# Fitting a minibinder to a DUF2513 protein

The starting design is an 87-residue, three-helix minibinder that rests mainly its first and third helices against a DUF2513 domain-containing protein from Pseudomonadota.

Starting design: HSEEEEEEEEIKEDLEFLKNLLKIILSLMIGKFANEGDEEMAEFFKGMYNLAVNAHDFYKEKGFSKKNALKLLLVFEYILEQVEKAL

Target: MKRDMDLIRELMLKLESLPMEYGDNVHIAPNSSEVHVDGYSFDQIGYHLDLIVQAGFTERSKSHPAIGFMFRGLSWSGHDFLDSVRSPDVWGRTKQIASEAGGFTVDLLVLAAKSFLEAKIKGLIG

A model of the two together, with the target as the first chain:
């Protein structure tokens, strides 16, 4: 199944918006209304929730259910990532640069950032 | 409405975007190392994240002259080099 970064962003926005009290530990399943995104299947949502967890964007949990995960909140890096992609204009520009570099992996994002940076240095030096 | 003011606004927008792109990269690195249990590397990249934000704020407050923009870009280049070493 292809990773869909639009779905990652939408799912993280939904997880951020959950009404959580300190100490809550909520079971999130792919068919939960809290993570429903129009146009995406149960399997797509489940796969991308697993990717969010694997990226370290959620707080660790002791429980590992067979379906979904136990959600205690976004991690610090999860909040930082989401804040960085929250603006639709920034997100659109980021996707464009990642696509031009060949994808949305750290090494390709670094390549894109270096290319952008080098062009700006050259423009300043003349 | 001088051409110099328009160029400074364009540089400001580009530096803001590049900072944000670095924040994305660094949040991915922090999450990766935290999830692997490598707290030293996670803290190192948290430091790089703070460096990107604080350096941008510092030069933004001073104004993005050609010289100051270049200094900030060199800080961002250093950060990208640290990410590359860890990949």
């Amino acid at each position: 199944m292809k990773r869909d970064m639009d779905l990652i962003r939408e799912l993280m926005l939904k997880l951020e918006s959950l009404p959580m009290e300190y100490g809550d530990n909520v079971h999130i399943a792919p068919n939960s209304s809290e993570v429903h995104v129009d146009g995406y299947s149960f399997d797509q949502i489940g796969y991308h929730l697993d990717l969010i967890v694997q990226a370290g964007f959620t707080e660790r949990s002791k429980s590992h259910p067979a379906i979904g995960f136990m959600f205690r909140g976004l991690s610090w890096s999860g909040h930082d990532f989401l804040d960085s992609v929250r603006s639709p204009d920034v997100w659109g520009r980021t996707k464009q640069i990642a696509s031009e570099a060949g994808g949305f992996t750290v090494d390709l994002l670094v390549l894109a950032a270096k290319s952008f940076l080098e062009a700006k240095i050259k423009g300043l030096i003349g | 409405h001088s051409e110099e003011e328009e160029e400074e606004e364009e540089i400001k927008e580009d530096l803001e975007f590049l900072k944000n792109l670095l924040k994305i990269i660094l949040s991915l690195m922090i999450g990766k190392f935290a999830n692997e249990g490598d707290e030293e590397m996670a803290e190192f990249f948290k430091g790089m994240y703070n460096l990107a934000v604080n350096a941008h704020d510092f030069y933004k407050e001073k104004g993005f002259s050609k010289k100051n923009a270049l200094k900030l870009l060199l800080v961002f280049e250093y950060i990208l080099e640290q990410v590359e070493k860890a990949l």

Binder helix 1 covers a largely hydrophobic surface including target Phe81, Ile97 and Phe116. Helix 3 follows the target from Val110 to Leu124, while helix 2 reaches target Asp80. All structures and outcomes here are computed, not measured.

## Round 1: A34S

Binder Ala34, in helix 1, makes no consistent target contact. Is A34S predicted to be affinity-enhancing, affinity-reducing or affinity-neutral?

Prediction: Affinity-neutral, so the starting design remains the current lead. Serine only grazes target Arg60, probably too lightly to matter.

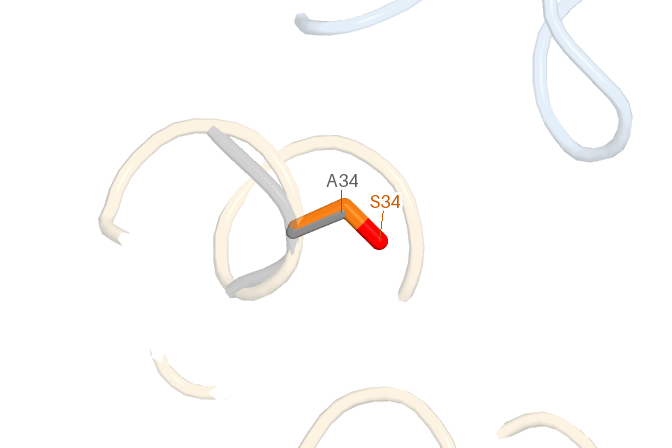
A34S, with the old side chain gray and the new orange; target residues, blue in other close-ups, are too distant to appear. The close-ups each come from a single predicted structure, whose polar contacts are dashed; a bond that most other predictions lack is treated as absent in the text.

## Round 2: L18D/K32A/K66D/E77L

Binder Leu18 rests against target Ala113, Phe116 and Leu117, and Lys32 grazes Ala55. On helix 3, Lys66 and Glu77 meet target Leu124 and Leu117. With these swaps, would modelled binding suffer?

Prediction: Yes, severely, and the binder cannot be placed reliably. Burying charged Asp18 among hydrophobic residues is a plausible cause, though no swap is isolated.

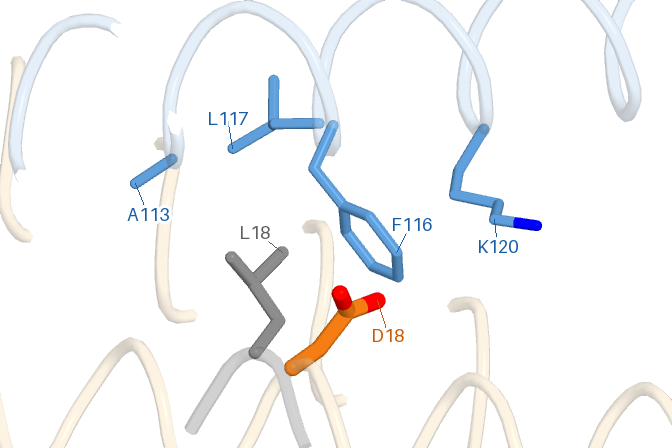
L18D overlaid on the earlier pose, beside target Ala113, Phe116, Leu117 and Lys120.

## Round 3: N35V

Binder Asn35, in helix 1, hydrogen-bonds to the backbone of target Gln54. If I introduce N35V, does predicted binding go down?

Prediction: No, it goes up, and this becomes the current lead. Valine gives up that bond and brushes target Val53 through Gly56, plus Arg60. Such light contacts do not clearly explain the gain.

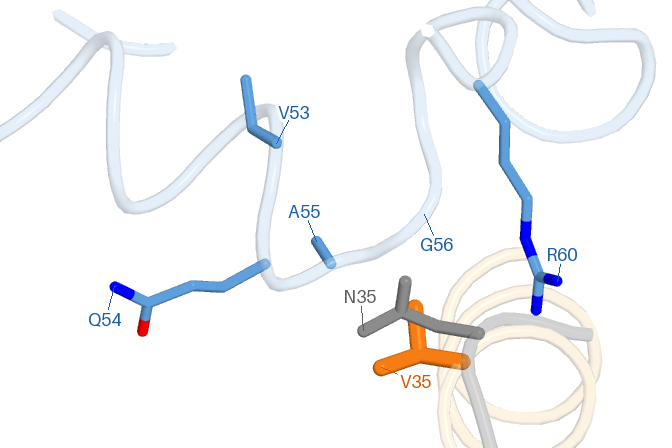
N35V beside target Val53 through Gly56, and Arg60.

## Round 4: K23M

Binder Lys23, in helix 1, just reaches target Ser84. Is K23M expected to make a weaker binder?

Prediction: Yes, weaker. Methionine settles against target Ser84, while binder Ser27 loses its hydrogen bond to the target's Phe81 backbone. The contacts leave the cause uncertain.

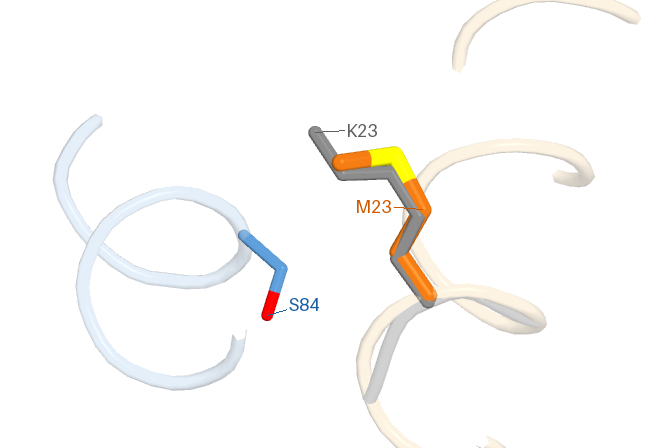
K23M beside target Ser84.

## Round 5: L70I/L73E

On binder helix 3, Leu70 and Leu73 both touch target Ile121, and Leu73 also meets Lys120. Does L70I/L73E do anything to computed binding?

Prediction: Not really, so the current lead stays. Ile70 shifts to target Leu124, while Glu73 still meets Ile121, suggesting a tolerant patch. Binder Ser27 loses its hydrogen bond here too, apparently harmlessly.

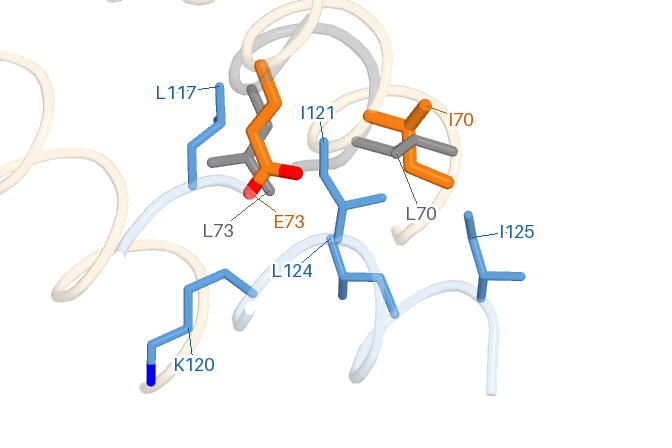
L70I/L73E near target Leu117, Lys120, Ile121, Leu124 and Ile125.

## Round 6: D14E/F17I/I24N/K66Q

Binder Asp14 forms salt bridges with target Arg93 and Lys120. Phe17 nestles by target Ile97 and Phe116, Ile24 by Phe81 and Phe104, and Lys66 by Leu124. How would you categorise the predicted effect of these swaps?

Prediction: Strongly affinity-reducing, with no trustworthy bound arrangement. Disturbing several helix 1 anchors together probably spoils the fit, but blame cannot be apportioned.

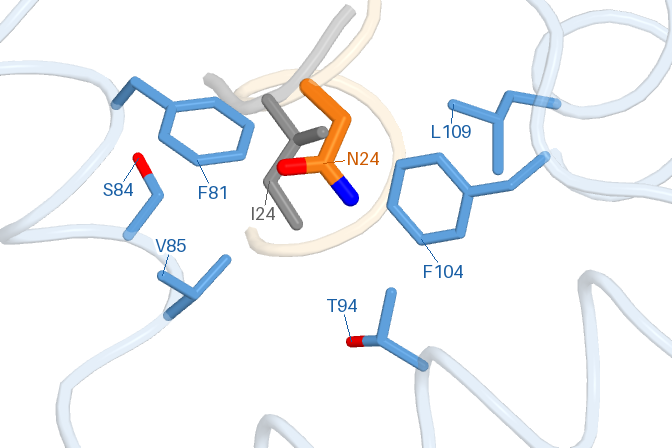
I24N overlaid on the earlier pose, near target Phe81, Ser84, Val85 and Phe104.

## Round 7: M29I

Binder Met29, in helix 1, leans on target Val106. If M29I were made, would modelled binding suffer?

Prediction: No, it would hold steady, and the current lead is unchanged. The shorter isoleucine loses that contact, which therefore seems dispensable.

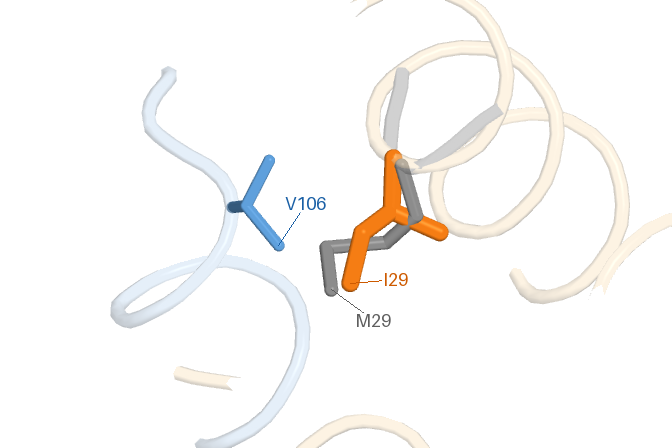
M29I near target Val106.

## Round 8: L21F/L73K

Binder Leu21, in helix 1, touches target Ala113, while Leu73 meets target Lys120 and Ile121. If I introduce L21F/L73K, does predicted binding go down?

Prediction: Yes, it drops. Phe21 additionally reaches target Thr94, Ile97, Leu109 and Ala112, and Lys73 moves to target Leu117. However, binder Asp14 loses its bridge to target Lys120, and binder Leu70 and Glu77 lose packing. The ring may wedge the surfaces apart, or the new lysine may repel Lys120.

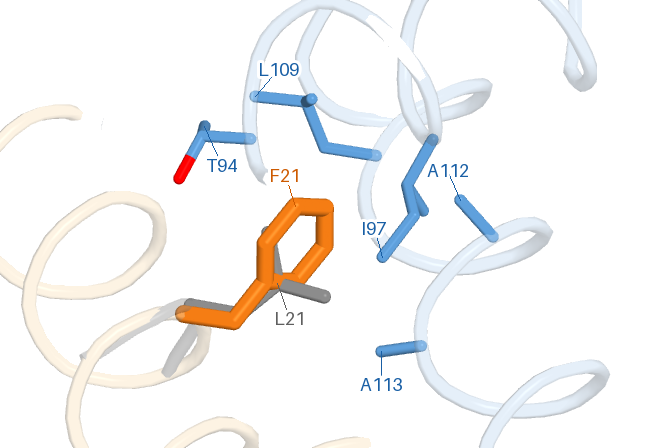
L21F among target Thr94, Ile97, Leu109, Ala112 and Ala113.

## Round 9: A34S/K46R

Binder Ala34 now makes a backbone hydrogen bond to target Arg60, while Lys46, in helix 2, has no regular partner. Would you expect A34S/K46R to make a weaker binder?

Prediction: Stronger, in fact, and both swaps join the current lead. Ser34 holds no lasting contact, while Arg46 skims target Trp76 and Asp80. Since A34S was neutral in the starting design, arginine's reach toward acidic Asp80 is the likelier contributor.

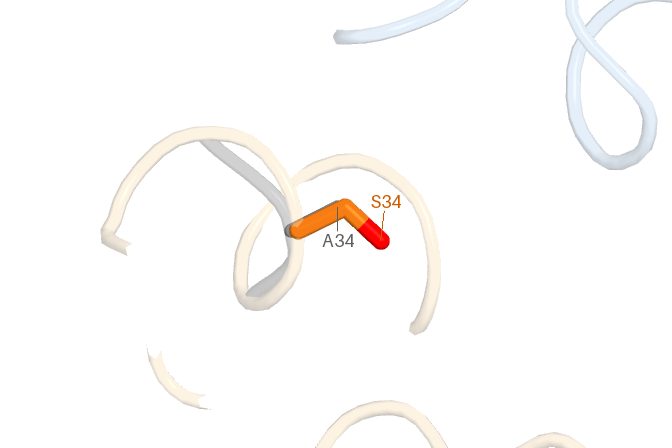
A34S, with no target residue close enough to draw.

## Round 10: V35E/Y49R/L70I/L87R

Binder Val35 brushes the target around Gly56, and Tyr49 hydrogen-bonds to target Asp80. Leu70 meets target Ile121, and the terminal Leu87 covers target Val106 and Asp107. Do these swaps affect computed binding at all?

Prediction: Yes, they weaken it greatly, although Arg49 and Arg87 form salt bridges with target Asp80 and Asp107. Glu35 meets target Gly56 and Arg60, Ile70 shifts to target Leu124, and binder Leu28 leaves target Phe81. The new charge pairs may not repay the cost of shedding water and losing packing.

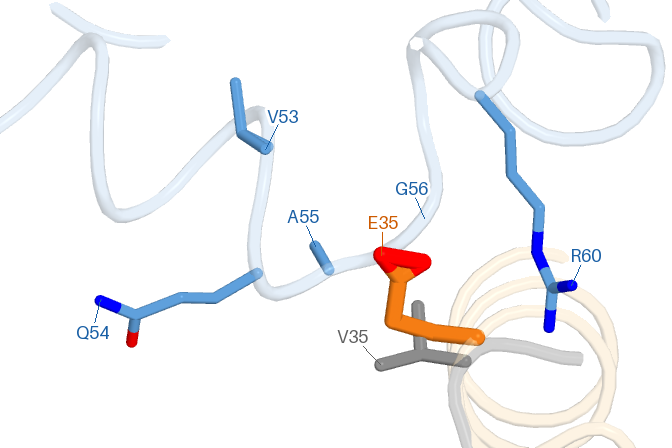
V35E beside target Val53 through Gly56, and Arg60.

## Round 11: D14N/I25L/K32E/E84D

Binder Asp14 pairs with target Arg93 and Lys120, and Glu84 with target Lys114. Ile25 touches target Leu109 and Val110, while Lys32 grazes Ala55. Is this combination predicted to enhance affinity, reduce it or leave it alone?

Prediction: Affinity-reducing. Uncharged Asn14 forfeits the salt bridges, whereas the other swapped positions keep their partners and Leu25 adds target Val106. The missing charge is a likely cause, though binder Leu18, Met29 and Leu73 also lose packing.

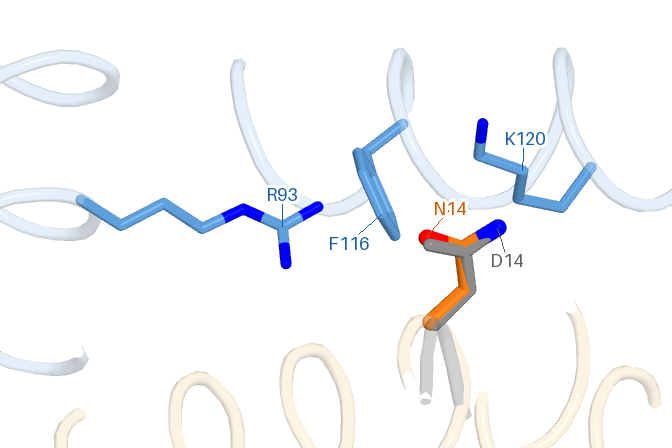
D14N beside target Arg93, Phe116 and Lys120.

## Round 12: F17M/L28W/K66F/L80M

Binder Phe17 contacts target Arg93, Thr94, Ile97 and Phe116, and Leu28 contacts target Phe57, Phe81 and Val106. Lys66 meets target Leu124, and Leu80 meets target Val110, Ala113 and Lys114. Would modelled binding suffer from these swaps?

Prediction: Yes, badly. Met17 keeps only target Ile97 and Phe116, and Trp28 trades target Phe57 and Val106 for Met5. Phe66 retains its partner and Met80 adds target Leu117, but binder Asp14 loses its bridge to Arg93. Poorer shape matching along helix 1 may be responsible.

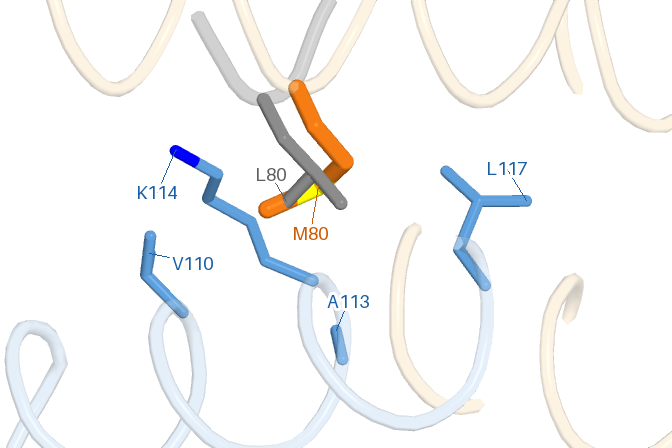
L80M beside target Val110, Ala113, Lys114 and Leu117.

## Round 13: N20Y/K23M/I24T/M48Q

Binder Asn20 hydrogen-bonds to the backbone of target Ser84, a residue Lys23 grazes. Ile24 sits against target Phe81, Ser84, Val85 and Phe104, while Met48, in helix 2, lacks a steady partner. If I introduce these swaps, does predicted binding go down?

Prediction: No, it goes up, and all four enter the current lead. Thr24 hydrogen-bonds to target Ser84 while retaining Phe81 and Phe104. Tyr20 covers target Ser84 and Val90, Met23 meets Ser84, and Gln48 stays unengaged. K23M was unfavorable alone, so its companions may offset or alter its effect.

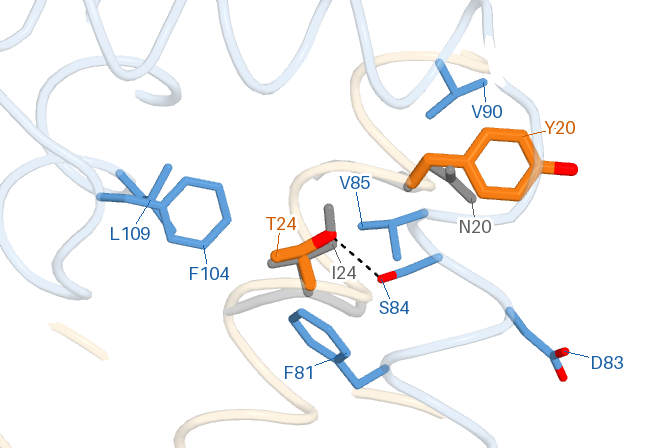
N20Y/I24T near target Phe81, Ser84, Val90 and Phe104.

## Round 14: T24I

Binder Thr24 touches target Phe81 and Phe104 and hydrogen-bonds to Ser84. Is T24I expected to make a weaker binder?

Prediction: Yes, weaker, so threonine stays. Isoleucine packs more widely, reaching target Val85 and Thr94, but cannot make the side-chain hydrogen bond. Binder Leu70 also loses target Ile125. Threonine probably suits this mixed site by offering both a methyl and a hydroxyl.

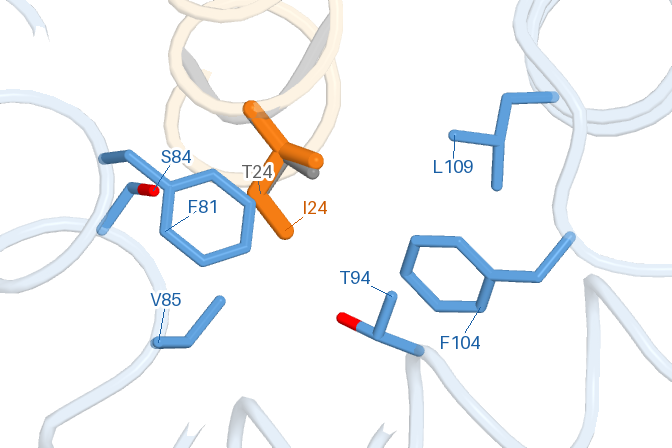
T24I among target Phe81, Ser84, Val85, Thr94 and Phe104.

## Round 15: L80H/V83A

On binder helix 3, Leu80 meets target Val110, Ala113 and Lys114, and Val83 also touches Val110. Does L80H/V83A do anything to computed binding?

Prediction: Not really, and neither swap is kept. His80 hydrogen-bonds to the target's Val110 backbone and adds Leu117, while Ala83 falls out of contact. Gains and losses may cancel.

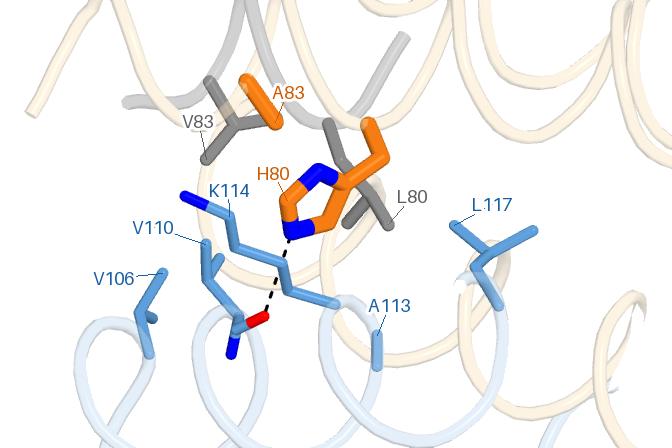
L80H/V83A near target Val110, Ala113, Lys114 and Leu117.

## Round 16: Y49P

Binder Tyr49, in helix 2, lies against target Asp80. Is Y49P predicted to be affinity-enhancing, affinity-reducing or affinity-neutral?

Prediction: Sharply affinity-reducing. Proline scarcely reaches Asp80, and binder Met23 and Leu28 lose target Ser84 and Phe81, respectively. Lacking a backbone amide hydrogen, proline probably distorts helix 2 and unsettles helix 1.

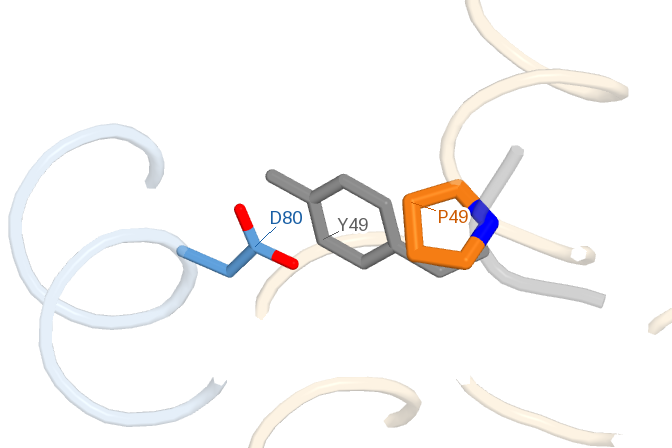
Y49P beside target Asp80.

## What this target wants from a binder

The best design carries N20Y/K23M/I24T/A34S/N35V/K46R/M48Q and is predicted to bind far better than the start, with a confidently modelled interface.

Final design: HSEEEEEEEEIKEDLEFLKYLLMTILSLMIGKFSVEGDEEMAEFFRGQYNLAVNAHDFYKEKGFSKKNALKLLLVFEYILEQVEKAL

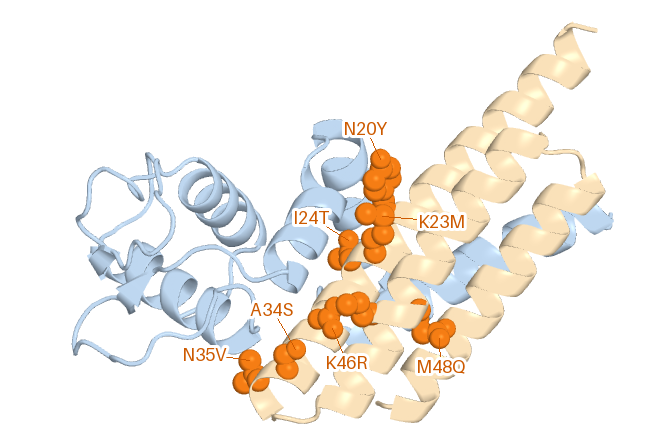
The final complex, target pale blue and binder pale orange, with changed side chains as orange spheres.

The predictions favor a hydrophobic face on binder helix 1, built from Phe17, Leu18, Leu21, Ile25 and Leu28. They also favor acidic Asp14 between target Arg93 and Lys120, Thr24's hydroxyl beside target Ser84, and valine over asparagine at binder position 35. Binder Tyr20 and Arg46 may help, though neither is tested alone.

Binder helix 3 supplies further packing and Glu84's salt bridge to target Lys114. It seems more forgiving, tolerating L70I/L73E and L80H/V83A.

The predictions argue against proline in place of binder Tyr49. Less certainly, because the swaps come in groups, they discourage charge at binder position 18, bulky rings at 21 or 28, and losing Asp14's charge or Phe17's ring. Extra contacts or salt bridges alone do not ensure better predicted binding.